The target was a DUF2690 domain-containing protein from Pseudonocardiaceae, with the sequence: MRTTGKIAALLGTTAALLALTTGAAAAGPEHHNTDPLGTGCASGASTIRSGSVGGIGYEIRYSAACGTNWVRVPALSGTVYMLIRSDWGGSAVGGYQTGSGGSHWTPQVYAPGSTCVTFWVQRIGSGDPATGNVRLC

The starting design was a 65-residue minibinder, with the sequence: QLTKEELEKSFVEKFDVLEELWKFKKKTKDPKKAARVSELILEVIKNPRFDAEQIRAELAALKAQ

Structure prediction before any mutation:
């Protein structure tokens, strides 16, 4: 995070130190279907739901700064399908991730305020266990 | 050769079809039907060009047995 220090805008002394926050702009739909890390939205994000499927832990992340949510698997093992959609505009993102260890995540979806999302997480192999569609408001 | 718009529409439809399949899988007591529904779920997940009408027709046939 390269957030803001005390930035002197031209308007005030502290604002001049603001300098440049990189990454995330204010909340808005332009963040939809983008990378939460590359945009800076992941900085300061929180986990608003967690669980597991087929022994794989997953998280639903929330960026108040960007107004977005995404699915994250902190420690990927094998192949996992992660899918999330937002009631904002009905748009959805996701796909397969395959690997051994390491954190993996979907692109983020725009879900401002109390806008609900629906997610699906599924591990491939041994019965292909899945969460089903899970709605989160 | 799907356009970006068609892929996004297909992706949104996946949630509806997956819910229908999952609901039946959770309710059926027949292990052969459950296994077939699992194959249909994977087809919907893995194939960006999945045929929702065909998947729903297969589900209806399983329900009728």
């Amino acid at each position: 995070m390269r957030t803001t220090g005390k930035i002197a805008a031209l308007l005030g002394t502290t604002a001049a130190l603001l300098a440049l926050t990189t990454g995330a702009a204010a909340a808005g739909p332009e963040h939809h279907n983008t990378d939460p890390l590359g945009t800076g939205c992941a900085s300061g994000a929180s986990t608003i739901r967690s669980g597991s499927v087929g022994g794989i832990g997953y998280e639903i992340r929330y960026s108040a700064a960007c107004g977005t949510n995404w699915v994250r698997v902190p420690a990927l093992s094998g192949t996992v399908y992660m899918l999330i959609r937002s009631d904002w505009g009905g748009s959805a993102v996701g796909g397969y991730q395959t690997g051994s260890g390491g954190s993996h995540w979907t692109p983020q979806v725009y879900a401002p305020g109390s806008t609900c999302v629906t997610f699906w997480v599924q591990r491939i192999g041994s019965g292909d266990p899945a969460t089903g569609n899970v709605r989160l408001c | 050769q799907l356009t970006k718009e068609e892929l996004e529409k297909s992706f949104v439809e996946k949630f509806d079809v997956l819910e229908e399949l999952w609901k039946f899988k959770k309710k059926t007591k027949d292990p052969k039907k459950a296994a077939r529904v699992s194959e249909l779920i994977l087809e919907v997940i893995k194939n960006p060009r999945f045929d929702a009408e065909q998947i729903r027709a297969e589900l209806a046939a399983l329900k009728a047995q």

The site combined exposed strand residues of the target with neighbouring loops. From binder helix 1, F11 lay against target L83 and A92, while F15 nestled among L83, I84, R85, A92, T118, F119 and N133. Binder L18 and W22 both met target W120. From helix 2, L42 reached target D128, I45 met Y81 and Y96, and K46 also touched Y96. All structures and binding outcomes described here were computational predictions, and none was measured.

## Step 1: F15W and I41Y

The substitutions F15W and I41Y were predicted to weaken binding relative to the starting design. Binder F15 had been closely surrounded, with a backbone hydrogen bond to target N133, whereas I41 only grazed target W120 and Q122. Either larger side chain may have crowded the interface, but the variant could not be placed reliably and was dropped.

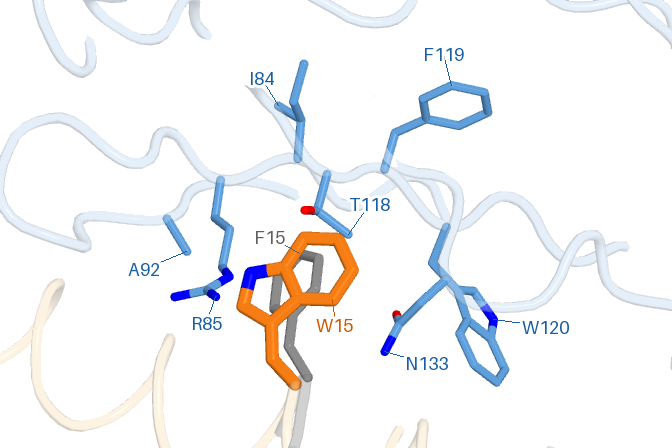
F15W laid onto the earlier design's pose, with the old side chain in gray, the new one in orange and target residues, including R85, F119 and N133, in blue. Dashes in these pictures mark polar contacts in a single prediction; the text follows the consensus of the predictions, so the two can differ.

## Step 2: E19K and L42F

With E19K and L42F, the design came out behind the start in the prediction. Binder E19 had brushed target W120 and N133, and L42 had rested against loop residue D128. No dependable binding geometry emerged, so the effects of reversing a charge and adding a ring remained unresolved.

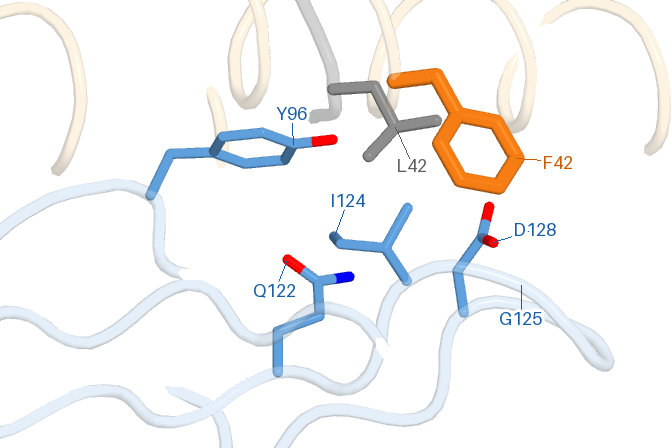
L42F with target Y96, Q122, I124 and D128.

## Step 3: F11H and D16E

F11H and D16E together were predicted to strengthen binding, and both entered the running best. Binder H11 kept the phenylalanine's contacts with target L83 and A92 and added V93 and G94. A ring bearing polar nitrogens may suit this loop, where backbone groups lie beside nonpolar surface. Binder position 16 made no lasting contact before or after, although glutamate generally favors a helix more than aspartate does, so either substitution could have contributed.

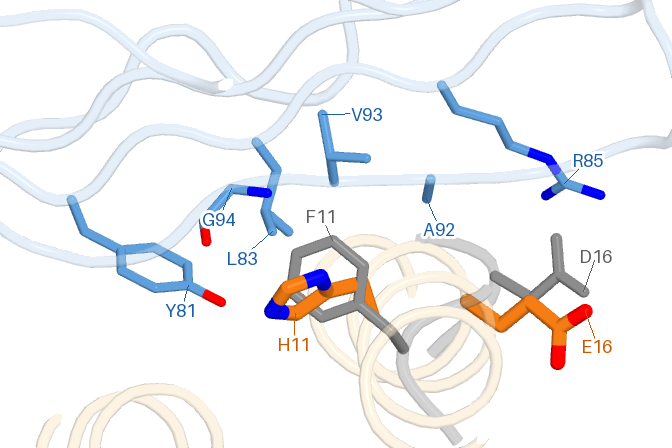
F11H and D16E with target L83, R85, A92, V93 and G94.

## Step 4: E8Y and K14Y

Predicted binding was much weaker after E8Y and K14Y, both on helix 1. Binder E8 had hydrogen-bonded to target N33, and K14 had lightly touched Y81 and L83. The variant had no trustworthy placement, leaving a lost polar contact or excess bulk as possible explanations.

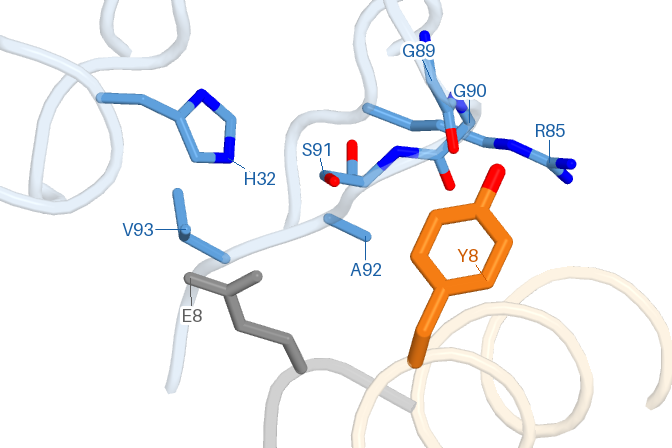
E8Y laid onto the earlier design's pose, with target H32, G90, S91 and A92.

## Step 5: E8Y, F15Y and L42N

The combination of E8Y, F15Y and L42N fell far behind the running best in the prediction. It replaced the glutamate bonded to target N33, added a hydroxyl to the enclosed binder F15, and put a polar amide where leucine had met target I124. Each was a plausible liability, but the modelled complex was too uncertain to distinguish them.

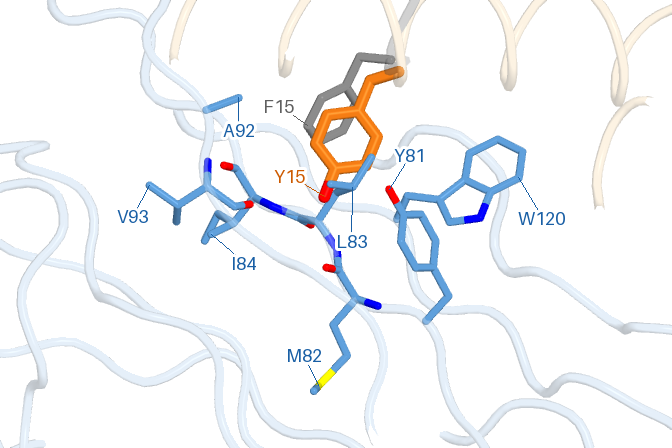
F15Y laid onto the earlier design's pose, with target L83, I84, A92 and W120.

## Step 6: K14F and F15Y

Pairing K14F with F15Y was expected to hurt binding greatly, and no reliable complex was obtained. The largely nonpolar surroundings of binder F15, including target L83 and F119, may accommodate a hydroxyl poorly. However, a rigid ring at binder position 14 could also have crowded target Y81 and L83.

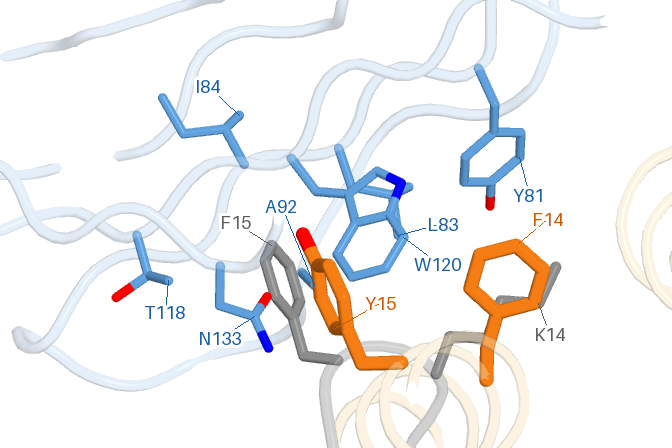
F15Y and K14F with target Y81, L83, T118 and N133.

## Step 7: H11M, W22I and I41H

A variant carrying H11M, W22I and I41H was predicted to bind much worse. It gave up the binder rings that had covered the target's A92 to G94 loop and the patch of W120, A130 and G132, and it made position 41, near target Q122, more polar. Losing those flat surfaces may have mattered, though the new contacts could not be established.

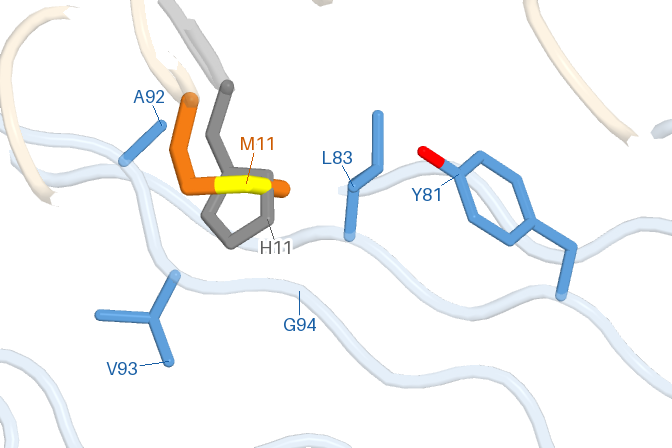
H11M with target L83, A92, V93 and G94.

## Step 8: K14A

K14A alone came out far ahead in the prediction and was carried forward. Like the lysine, binder A14 only skimmed target Y81 and L83, so its own contacts did not explain the gain. Alanine favors helices, and removing a long, charged side chain may also have let helix 1 settle better against these strand residues.

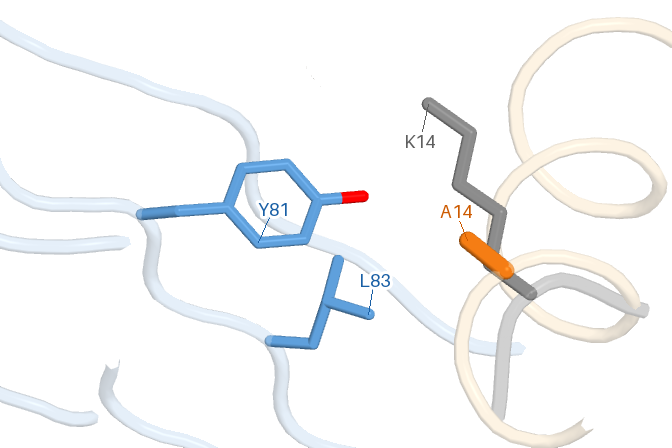
K14A with target Y81 and L83.

## Step 9: H11Y, A14Q and E19R

Together, H11Y, A14Q and E19R were predicted to weaken binding sharply. Binder H11 had by now formed hydrogen bonds to the backbone of target A92 and G94; Y11 kept only the bond to G94 and lost contact with L83. Binder R19 lacked the hydrogen bond that E19 had made to target N133. Binder Q14 gained one to target Y81, but it also restored bulk where trimming had been favored. None was retained.

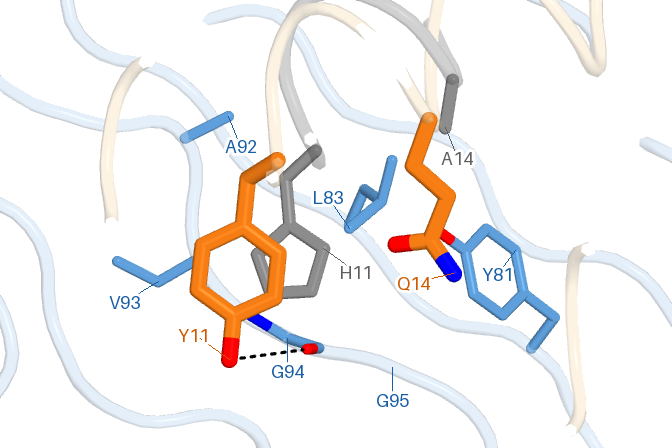
H11Y and A14Q with target Y81, L83, A92 and G94.

## Step 10: L18P

L18P made predicted binding far weaker. Binder L18 had rested on target W120 from within helix 1. Proline lacks the backbone amide hydrogen that a helix needs, so it probably distorted the segment carrying most of the interface, consistent with the absence of a credible bound arrangement.

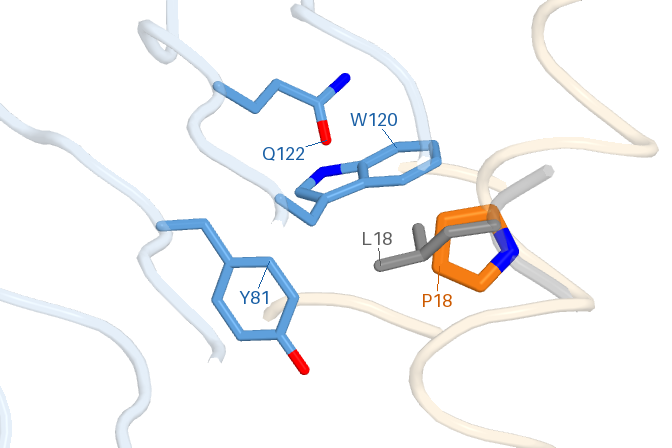
L18P with target Y81, W120 and Q122.

## Step 11: V12E and L18F

The design with V12E and L18F was predicted to bind worse than the running best. Binder V12 had touched target S91, whereas E12 formed a salt bridge with R85 and a hydrogen bond to the A92 backbone. Binder F18 kept contact with target W120 and added Y81. These gains did not explain the result, although stripping water from a carboxylate can cost more than its new bonds return.

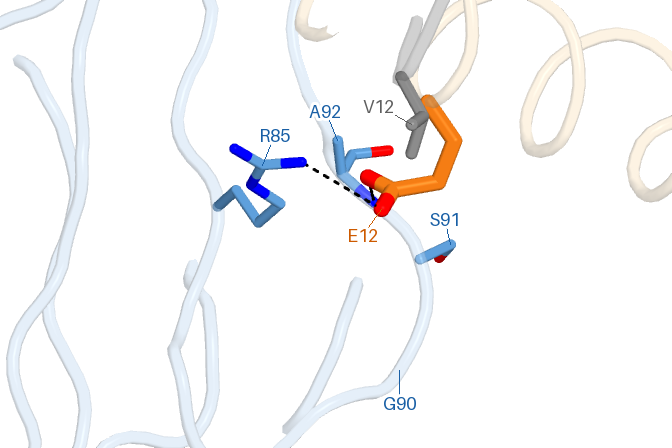
V12E with target R85, G90, S91 and A92.

## Step 12: V12N and L18F

V12N with L18F was expected to help, and this pair became part of the running best. Binder N12 hydrogen-bonded to the backbone of target A92, F18 again spanned target Y81 and W120, and binder E16 gained a salt bridge with target R85. Only position 12 differed from the previous variant, so the prediction preferred asparagine to glutamate there. A neutral amide may have engaged the loop at less cost while leaving target R85 available. The contribution of L18F was not isolated.

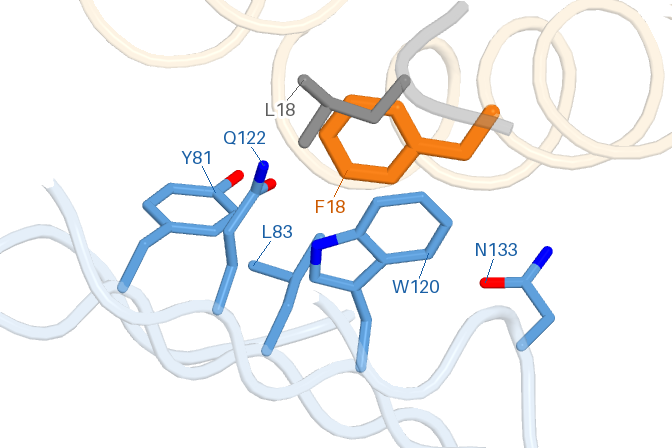
L18F with target Y81, L83 and W120.

## Step 13: E8P, E16D and K46R

Introducing E8P, E16D and K46R left the design far behind in the prediction. Binder P8 lost the glutamate's contact with target S91 and may have disturbed helix 1. Binder D16 preserved the salt bridge with target R85, and position 46 merely exchanged a glancing contact with target Y96 for one with I124. Proline was the likeliest cause, though it was not tested alone.

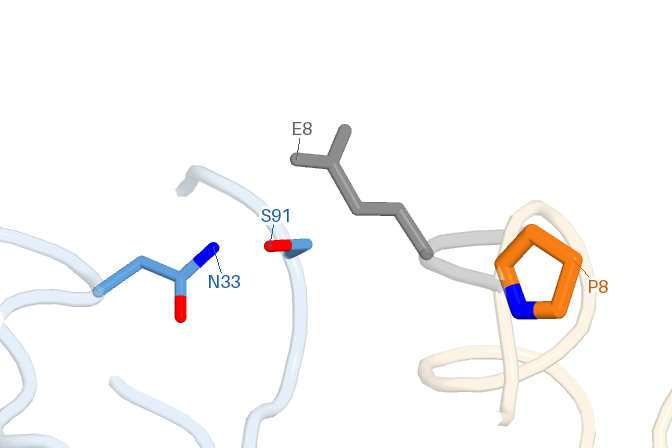
E8P with target N33 and S91.

## Step 14: H11Y, F18L and I41M

Predicted binding was stronger with H11Y, F18L and I41M, and all three were kept. Binder Y11 covered the same target residues as histidine, extended to G95, and hydrogen-bonded to the backbone of G94 instead of A92. The restored binder L18 still met target Y81 and W120, and M41 lay against W120 as isoleucine had.

Elsewhere, binder K4 and N12 gained hydrogen bonds to the backbone of target N33 and G90, respectively, while binder E19 lost a hydrogen bond to target N133 and W22 lost contact with A130. No single substitution could be credited, but tyrosine's presence here suggested that its companions or context had mattered in step 9.

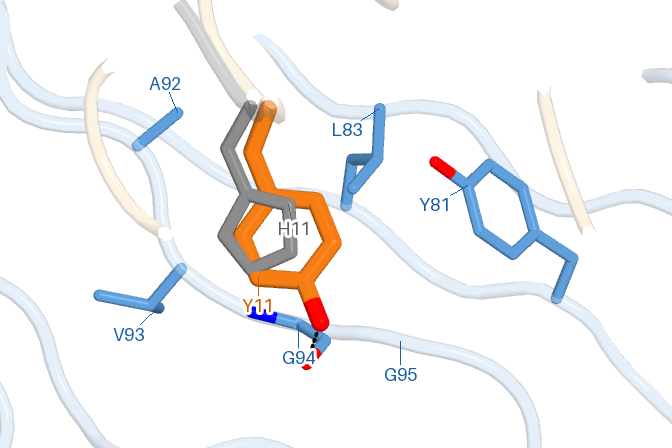
H11Y with target L83, A92, V93, G94 and G95.

## Step 15: Y11V and L18F

Y11V combined with L18F was expected to hurt considerably, and the variant's position on the target was uncertain. Since binder F18 had been tolerated earlier, valine was the more probable cause. It is short, a modest helix former, and unable to reproduce tyrosine's hydrogen bond to the backbone of target G94.

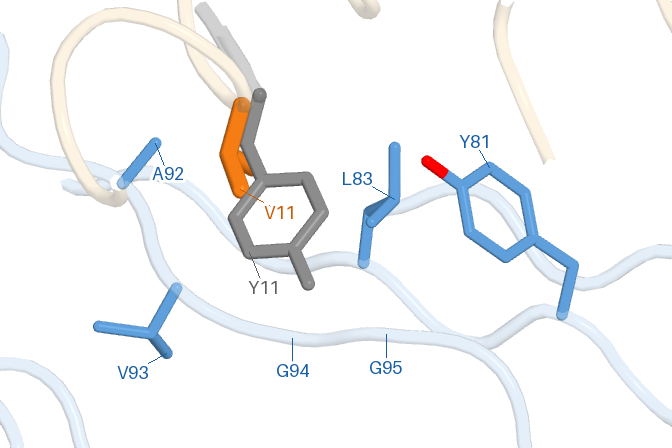
Y11V with target L83, A92, G94 and G95.

## Step 16: E8F and Y11F

After E8F and Y11F, the design was predicted to bind far worse. Both phenylalanines kept their predecessors' packing partners, but binder position 8 lost hydrogen bonds to target N33 and S91, and position 11 lost its bond to the G94 backbone. The bonds from binder K4 to target N33 and from binder N12 to target G90 also disappeared. This pattern suggested that nonpolar contact alone served these loops poorly.

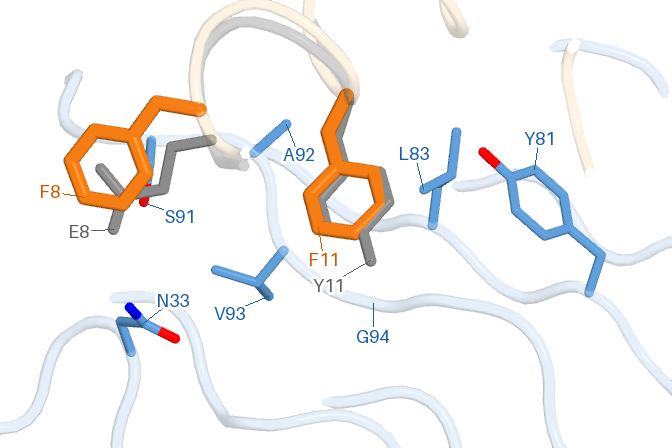
Y11F and E8F with target N33, L83, S91 and G94.

## The resulting design

The best design overall came from step 14 and was predicted to bind far better than the start, with a confidently modelled interface. It carried F11Y, V12N, K14A, D16E and I41M, giving the sequence: QLTKEELEKSYNEAFEVLEELWKFKKKTKDPKKAARVSELMLEVIKNPRFDAEQIRAELAALKAQ

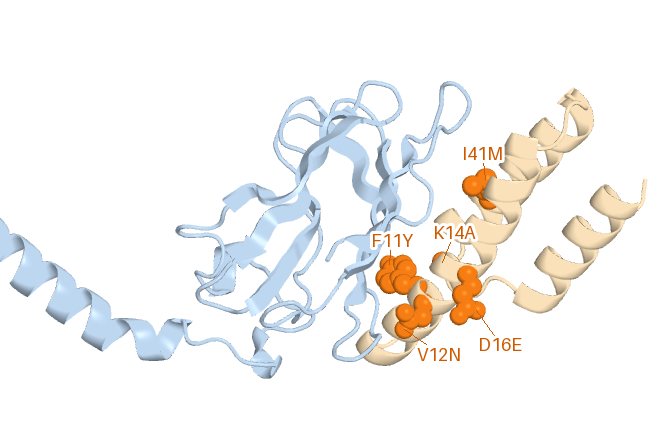
The whole final complex, with the target in pale blue, the binder in pale orange and side chains that differ from the start as orange spheres.

## What the predictions favored

The predictions favored an unbroken helix 1 presenting nonpolar side chains to the target's strands. Binder F15 occupied the centre, among target L83, F119 and their neighbours, while binder L18, W22 and M41 gathered around target W120. Leucine and phenylalanine both appeared workable at position 18. On helix 2, L42 met target I124, and I45 covered Y81, Y96 and I124.

Toward the target's loops, hydrogen-bonding side chains were preferred: glutamate at binder position 8, a ring with a polar group at 11, and neutral asparagine at 12, with E19 retained beside target N133. The clearest single preference was for a small alanine at binder position 14, facing target Y81 and L83.

The predictions argued against proline in helix 1 and glutamate at binder position 12. Less directly, because the evidence came from combined substitutions, they also disfavored bulky replacements at 14, enlargement of F15, aromatic residues at 8, positive charge at 19, and removal of the rings at 11 and 22.